Side-chain swaps in a minibinder against Peptidase S24

The target is Peptidase S24 from Hyphomicrobiales, or possibly one domain of it.

Target sequence: MQNQPHERLQEAREKAGFRSAMEAAQHFGWGYSTYASHENGSRGMRLDAARKYARAFGVAPGWLLTGANNDANAPRAVVSIPVIGKVAAGVWMEADGFDVEDEYPLIPAAPSPEYPPERQVAFMVEGPSMNRVLPDGVYAIGVLFQYARNPRHGDVVALRRTRAGLVETTVKRYIEKDGQVLLMPESDDPRFQKPIDMNARESDTQVEVFALVIGSFRPL

The site includes loops carrying Pro82, Ile84, Phe98 and the acidic Glu101 and Asp102, strand residues Val121, Leu144 and Phe210, and helical residues Arg119, Gln146 and Tyr147. A 63-residue minibinder meets it with two helices.

Starting binder: GVKDFTKEELKVKTVATFNYILDLNAQLMAIPDEGSPEYIRLDTMFPAAFKYMLALYYEFKAR

In silico complex, binder last:
């Protein structure tokens, strides 16, 4: 039984959870006409397109182009990503601030052209400090900045504050303004309106922005 | 291998490995010359540590 590259591309898209060529193209910011032509077979995929699609759908580009069984690890998405702990503004802990629990649900990877599932981690969001975008009880899905890119204005970031052996792990909006970086809550709760100024030199508190938030998952 | 650890050891080691990964991340972000031998060495260690953390985590969840 033989299949064609465009048929494998369609299979990869469907297994990655996209219901249509349009949905995938919109999600990844691809030109719909070009992507649809590759998926319906009216335009052949070159290696550069195959690499792009393979990265997006979690498959090998050689398998897309040739179907070769030396890609015998047939396409599979990572079914779940690890939940490493909680993020909670105003909660300071003596330990490292992370935990792994059986009770955390299986969290599906966020679709991402840039960040494959095996680079993603999740954190349970506790409290209201980001509730306009990340309500209490959702899971924030992030990528460590070594796997991502430098933070930019408008990113949602995970960060750690350390003070005298206590650790706060939380999420904020990364705001660049007048050469300064502010880490902003995004909340309707009046208790959570005060930014953290990364450029302020507070002698007793260290601030580390460590992950880019790329999505969320809300369990039923 | 990870199969030799108890469920409680897997939990503790997953968290410890993630904290180690965060320390590598912080060290890498503090080195301005990405071409330096120190940066390259630490950068090589990062994917291996992350893969190990995933192996610990998935074994923990499988038990």
């Amino acid at each position: 039984m033989q299949n064609q590259p465009h048929e494998r591309l369609q299979e990869a898209r469907e297994k990655a959870g996209f219901r249509s060529a349009m949905e995938a193209a919109q999600h990844f910011g691809w030109g719909y006409s070009t992507y649809a032509s590759h998926e319906n077979g009216s335009r052949g995929m070159r290696l550069d397109a195959a690499r792009k699609y393979a990265r997006a759908f979690g498959v090998a580009p050689g398998w897309l182009l040739t179907g070769a069984n030396n890609d015998a690890n047939a396409p599979r998405a990572v079914v779940s990503i690890p939940v490493i702990g909680k993020v909670a503004a105003g909660v300071w802990m003596e330990a490292d601030g992370f935990d792994v629990e059986d009770e955390y649900p299986l969290i599906p990877a966020a679709p991402s052209p840039e960040y494959p599932p095996e680079r993603q981690v999740a954190f349970m969001v506790e409290g209201p400090s980001m509730n306009r975008v990340l309500p209490d009880g959702v899971y924030a899905i992030g990528v460590l900045f070594q796997y991502a890119r430098n933070p930019r204005h408008g990113d949602v970031v995970a960060l750690r504050r350390t003070r005298a052996g206590l650790v706060e792990t939380t999420v904020k909006r990364y705001i660049e303004k007048d050469g300064q970086v502010l880490l902003m809550p995004e909340s309707d709760d009046p208790r959570f309106q005060k930014p953290i100024d990364m450029n302020a030199r507070e002698s007793d508190t260290q601030v580390e922005v460590f992950a880019l938030v790329i999505g969320s998952f809300r369990p039923l | 291998g990870v199969k030799d650890f108890t469920k409680e050891e897997l939990k503790v080691k997953t968290v410890a490995t993630f904290n180690y990964i965060l320390d590598l991340n912080a060290q890498l972000m503090a080195i301005p010359d990405e071409g330096s031998p120190e940066y390259i060495r630490l950068d090589t260690m990062f994917p291996a540590a992350f893969k190990y953390m995933l192996a610990l985590y998935y074994e923990f969840k499988a038990r």

All structures and outcomes here are computed, and none has been checked by experiment. Each mutant is built from and compared with the incumbent, the best design up to that point.

The first mutant has alanine in place of Phe46 and asparagine in place of Leu54, both on the binder's second helix, and performs about as well as the incumbent in silico. Ala46 keeps the target's Tyr147 but gives up Leu144 and Gln146. Asn54 trades nonpolar contact with the target's Pro82 and Glu118 for a hydrogen bond to the Glu118 backbone, which may offset the lost bulk. Neither swap is kept.

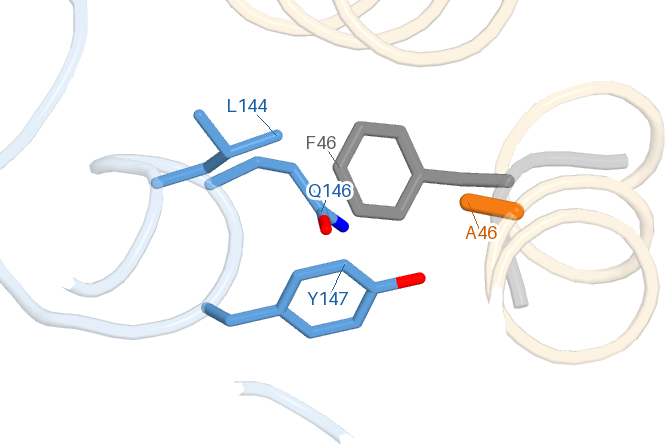
Alanine in place of Phe46 near the target's Leu144, Gln146 and Tyr147, with the old side chain gray, the new one orange and target residues blue. The close-ups each come from a single predicted structure, whose polar contacts are dashed; the text counts only contacts that most of the models share.

Glutamate in place of Lys11 with methionine in place of Leu22, both on the first helix, is predicted to impair binding. Lys11 forms a salt bridge with the target's Glu101, whereas Glu11 only rests against Val100. Met22 retains the target's Phe98 and Phe210 but loses Leu144. Reversing a charge beside an acidic loop is a plausible cause, though the swaps are not separated.

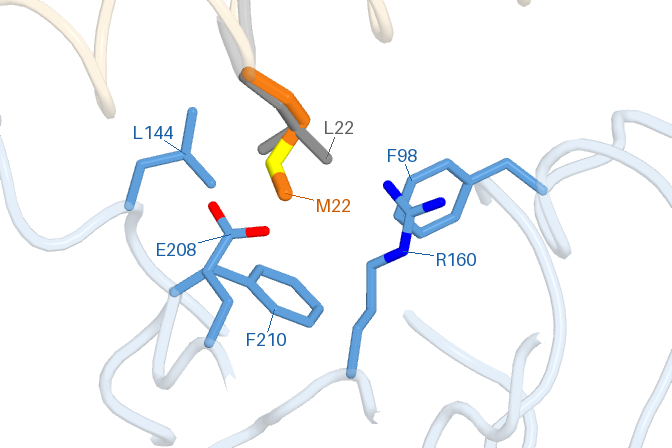
Methionine in place of Leu22 near the target's Phe98, Leu144 and Phe210, with the old binder overlaid on the new pose.

With aspartate in place of Lys51 on the second helix, predicted binding is essentially unchanged. The lysine has no lasting partner, while the aspartate forms a salt bridge with the target's Arg119. Water may compete with this pairing enough to cancel its value. The incumbent stays.

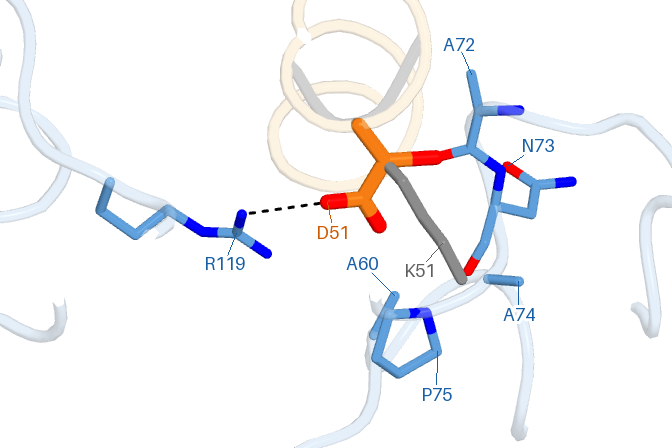
Aspartate in place of Lys51 near the target's Arg119, with the old binder overlaid on the new pose.

Valine in place of Leu22 and leucine in place of Met29 give a mutant level with the incumbent in silico. Leu29 meets the target's Phe145 as methionine does. Val22, like Met22, holds the target's Phe98 and Phe210 without Leu144, suggesting that this last contact is dispensable. Nearby, binder Asn25 gains a hydrogen bond to the Phe210 backbone, but binder Asp23 approaches the like-charged Glu208. The pair is set aside.

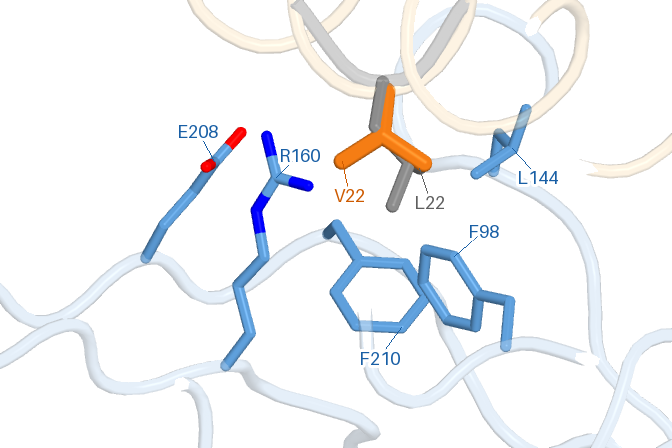
Valine in place of Leu22 near the target's Phe98, Leu144 and Phe210, with the old binder overlaid on the new pose.

Lysine in place of Ala26 on the first helix makes no clear difference to predicted binding. Both side chains merely graze the target's Glu208, so the added positive charge finds no salt bridge, and alanine remains.

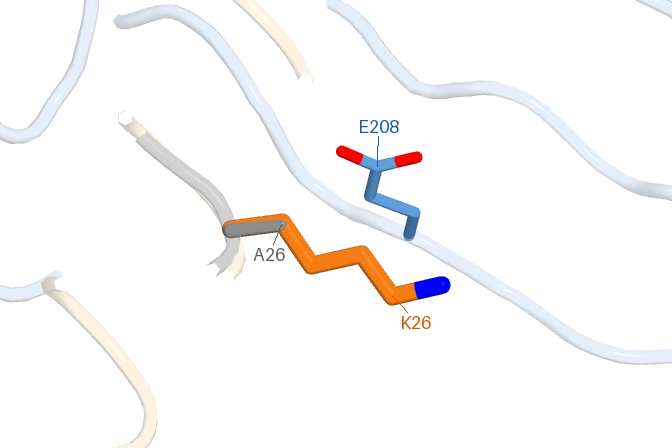
Lysine in place of Ala26 beside the target's Glu208, with the old binder overlaid on the new pose.

A mutant with methionine in place of Phe50 and tyrosine in place of Phe60 roughly matches the incumbent in silico. On the second helix, Phe50 lies against the target's Arg119, Val121, Leu144 and Tyr147; methionine still reaches Arg119 and Tyr147. Tyr60 preserves the ring's contact with the target's Val100, Glu101 and Asp102 and adds a hydrogen bond to the Asp102 backbone. A gain could be masking a loss, and neither swap is adopted.

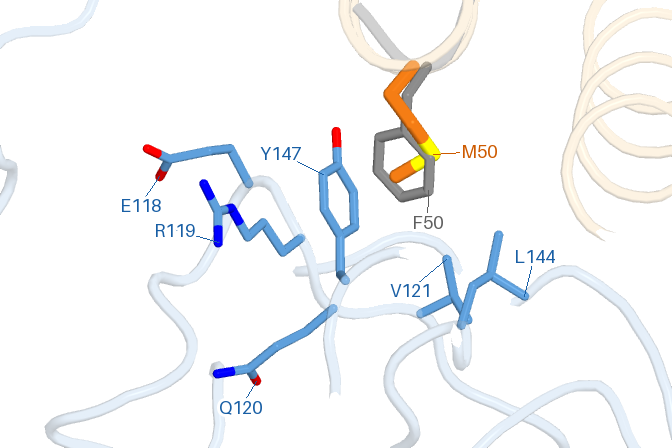
Methionine in place of Phe50 among the target's Arg119, Val121, Leu144 and Tyr147.

Combining alanine in place of Phe18 with leucine in place of Phe60 yields a mutant that underperforms in silico. From the first helix, Phe18 fills a hydrophobic pocket made by the target's Ile84, Phe98, Phe123 and Leu144, of which alanine reaches only Ile84. Leu60 just brushes the target's Val100 and Asp102. Both swaps remove aromatic surface, and either could account for the decline.

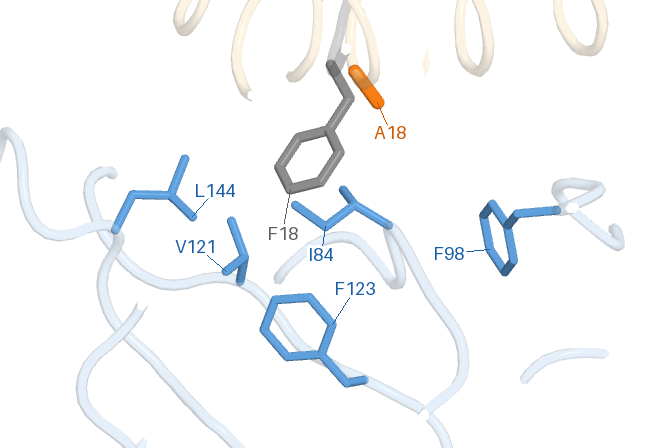
Alanine in place of Phe18 near the target's Ile84, Phe98, Phe123 and Leu144.

Tyrosine in place of Phe18, on its own, is predicted to impair binding. The ring keeps the target's Ile84 and Phe98 and picks up Val121, but loses Phe123 and Leu144, while binder Phe50 also parts from Leu144. The pocket appears to accommodate a polar hydroxyl poorly, so phenylalanine stays.

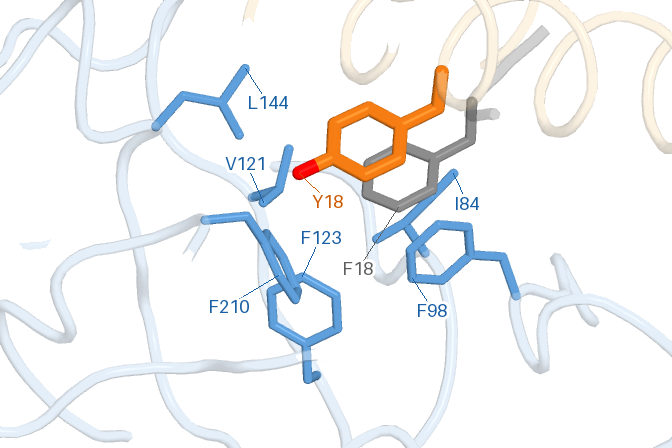
Tyrosine in place of Phe18 among the target's Ile84, Phe98, Val121, Phe123 and Leu144.

Predicted binding holds steady with serine in place of Leu28 on the first helix. Leucine leans on the target's Gln146 and serine scarcely reaches it, so this contact with a polar side chain probably contributes little. The swap is not retained.

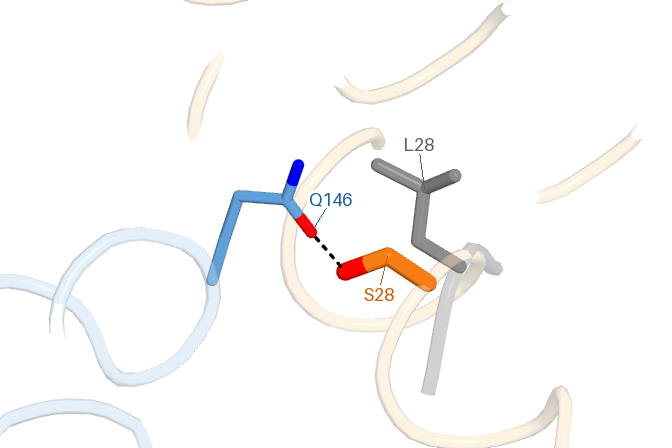
Serine in place of Leu28 beside the target's Gln146.

Tryptophan in place of Tyr57 and arginine in place of Tyr58, late in the second helix, leave performance in silico about the same. The tyrosines hydrogen bond to the target's backbone at Val83 and Ser80, respectively, and both bonds disappear. Arg58 finds no stable partner, but Trp57 stays on the target's Pro82 and exchanges Val100 for Ser80, Ile81 and Leu106. Its broader ring may compensate. The incumbent stands.

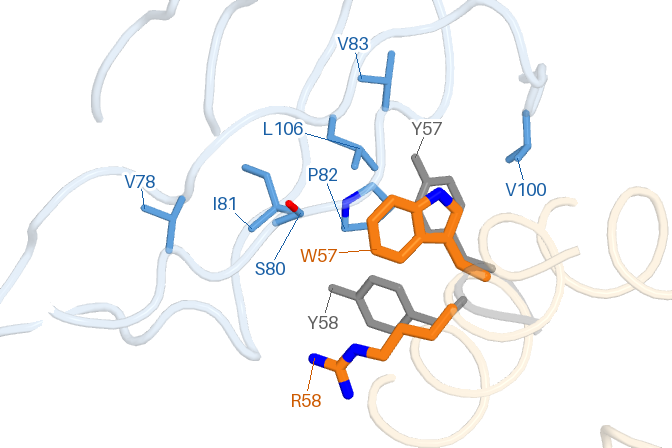
Tryptophan in place of Tyr57 and arginine in place of Tyr58 near the target's Ser80, Pro82, Val83 and Leu106.

Leucine in place of Phe50 is predicted to impair binding severely. It only skims the target's Glu118 and Arg119, abandoning Val121, Leu144 and Tyr147, and the binder's Phe18 and Leu22 lose contacts too. Since the methionine mutant holds up, an aromatic ring may not be essential. The likelier need is reach toward Arg119 and Tyr147, which the shorter, branched leucine lacks.

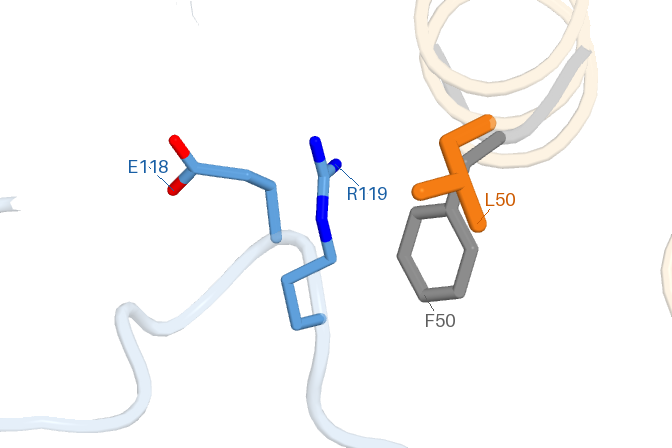
Leucine in place of Phe50 near the target's Glu118 and Arg119, with the old binder overlaid on the new pose.

With histidine in place of Phe18 and isoleucine in place of Leu22, the mutant underperforms by a wide margin in silico. The original residues flank the target's Phe98 and Leu144, but the mutant's placement is too uncertain to assign new contacts. A polar ring in the hydrophobic pocket is a reasonable suspect, given the tyrosine result, although isoleucine may contribute.

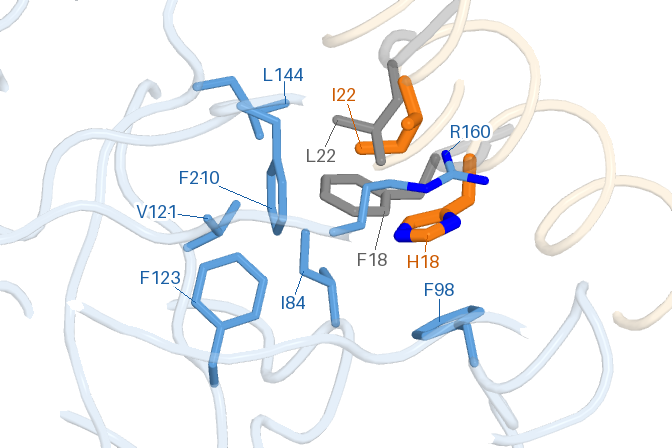
Histidine in place of Phe18 and isoleucine in place of Leu22 near the target's Ile84, Phe98, Leu144 and Phe210.

The mutant carrying asparagine in place of Lys7, early in the first helix, underperforms in silico. Lysine's salt bridge with the target's Asp102 is lost, and the short, neutral amide makes no lasting contact. No other contact changes, which suggests that the charge pair matters. Lys7 stays.

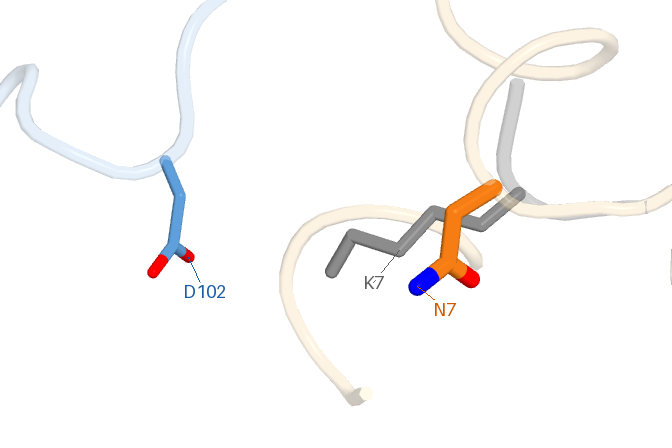
Asparagine in place of Lys7 near the target's Asp102.

Arginine in place of Lys61, at the end of the second helix, is predicted to improve binding. Lysine hydrogen bonds to the target's backbone at Asp102 and Tyr104. Arginine keeps the Tyr104 bond while lying against Asp102 and forming a salt bridge with it, probably because its broad guanidinium group can serve both partners. Elsewhere, binder Asn25 gains a backbone partner in Phe210 and binder Tyr57 loses one in Val83. This mutant becomes the incumbent.

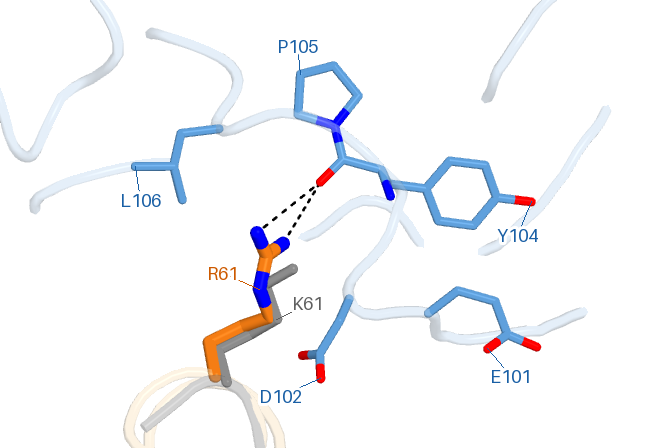
Arginine in place of Lys61 beside the target's Asp102 and Tyr104.

Built on the Arg61 design, a mutant with leucine in place of Asn19 and phenylalanine in place of Met53 outperforms the incumbent in silico. On the first helix, Asn19 touches the target's Phe98, while leucine covers both Phe98 and Asp96. On the second, Met53 hardly reaches the target's Ile84 and Val121, whereas phenylalanine settles against them and Pro82. Greater nonpolar burial is the likely reason, but neither swap can be credited alone. Both are carried forward.

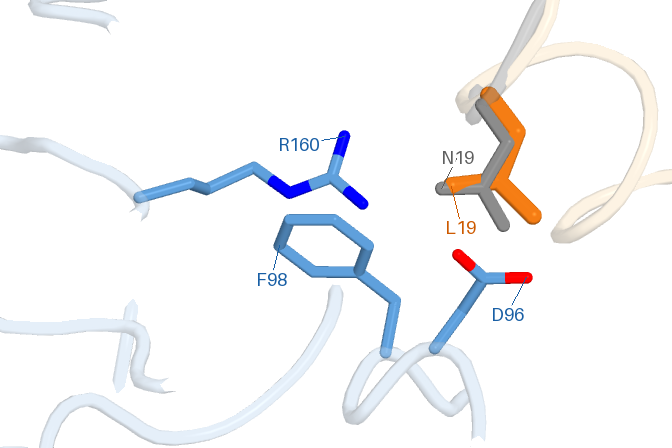
Leucine in place of Asn19 near the target's Asp96, Phe98 and Arg160.

The best design overall therefore carries Leu19, Phe53 and Arg61. Its interface is modelled with confidence, and it is predicted to bind far better than the starting design.

Final binder: GVKDFTKEELKVKTVATFLYILDLNAQLMAIPDEGSPEYIRLDTMFPAAFKYFLALYYEFRAR

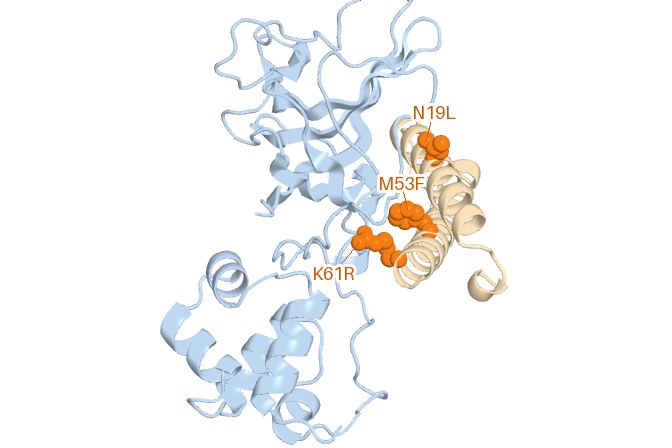
The whole final complex, with the target pale blue, the binder pale orange and side chains that differ from the start as orange spheres.

For this target, the predictions favor a well-filled hydrophobic center. Binder position 18 does best with phenylalanine against the target's Ile84, Phe98 and Leu144, and position 50 needs a large hydrophobic side chain that reaches Arg119 and Tyr147. Leu19 and Phe53, favored as a pair, extend this surface, with Leu22 against the target's Phe98 and Phe210. Along the target's acidic loop, the predictions favor positive charge, clearly so for binder Lys7 and Arg61 at Asp102 and more tentatively for Lys11 at Glu101, with an aromatic ring probably useful at position 60.

Binder positions 26, 28 and 51 look permissive, as do 29, 46, 54, 57 and 58, though these are tested only in pairs. The predictions argue against polar or small residues at 18, leucine at 50, and removing positive charge opposite the acidic loop.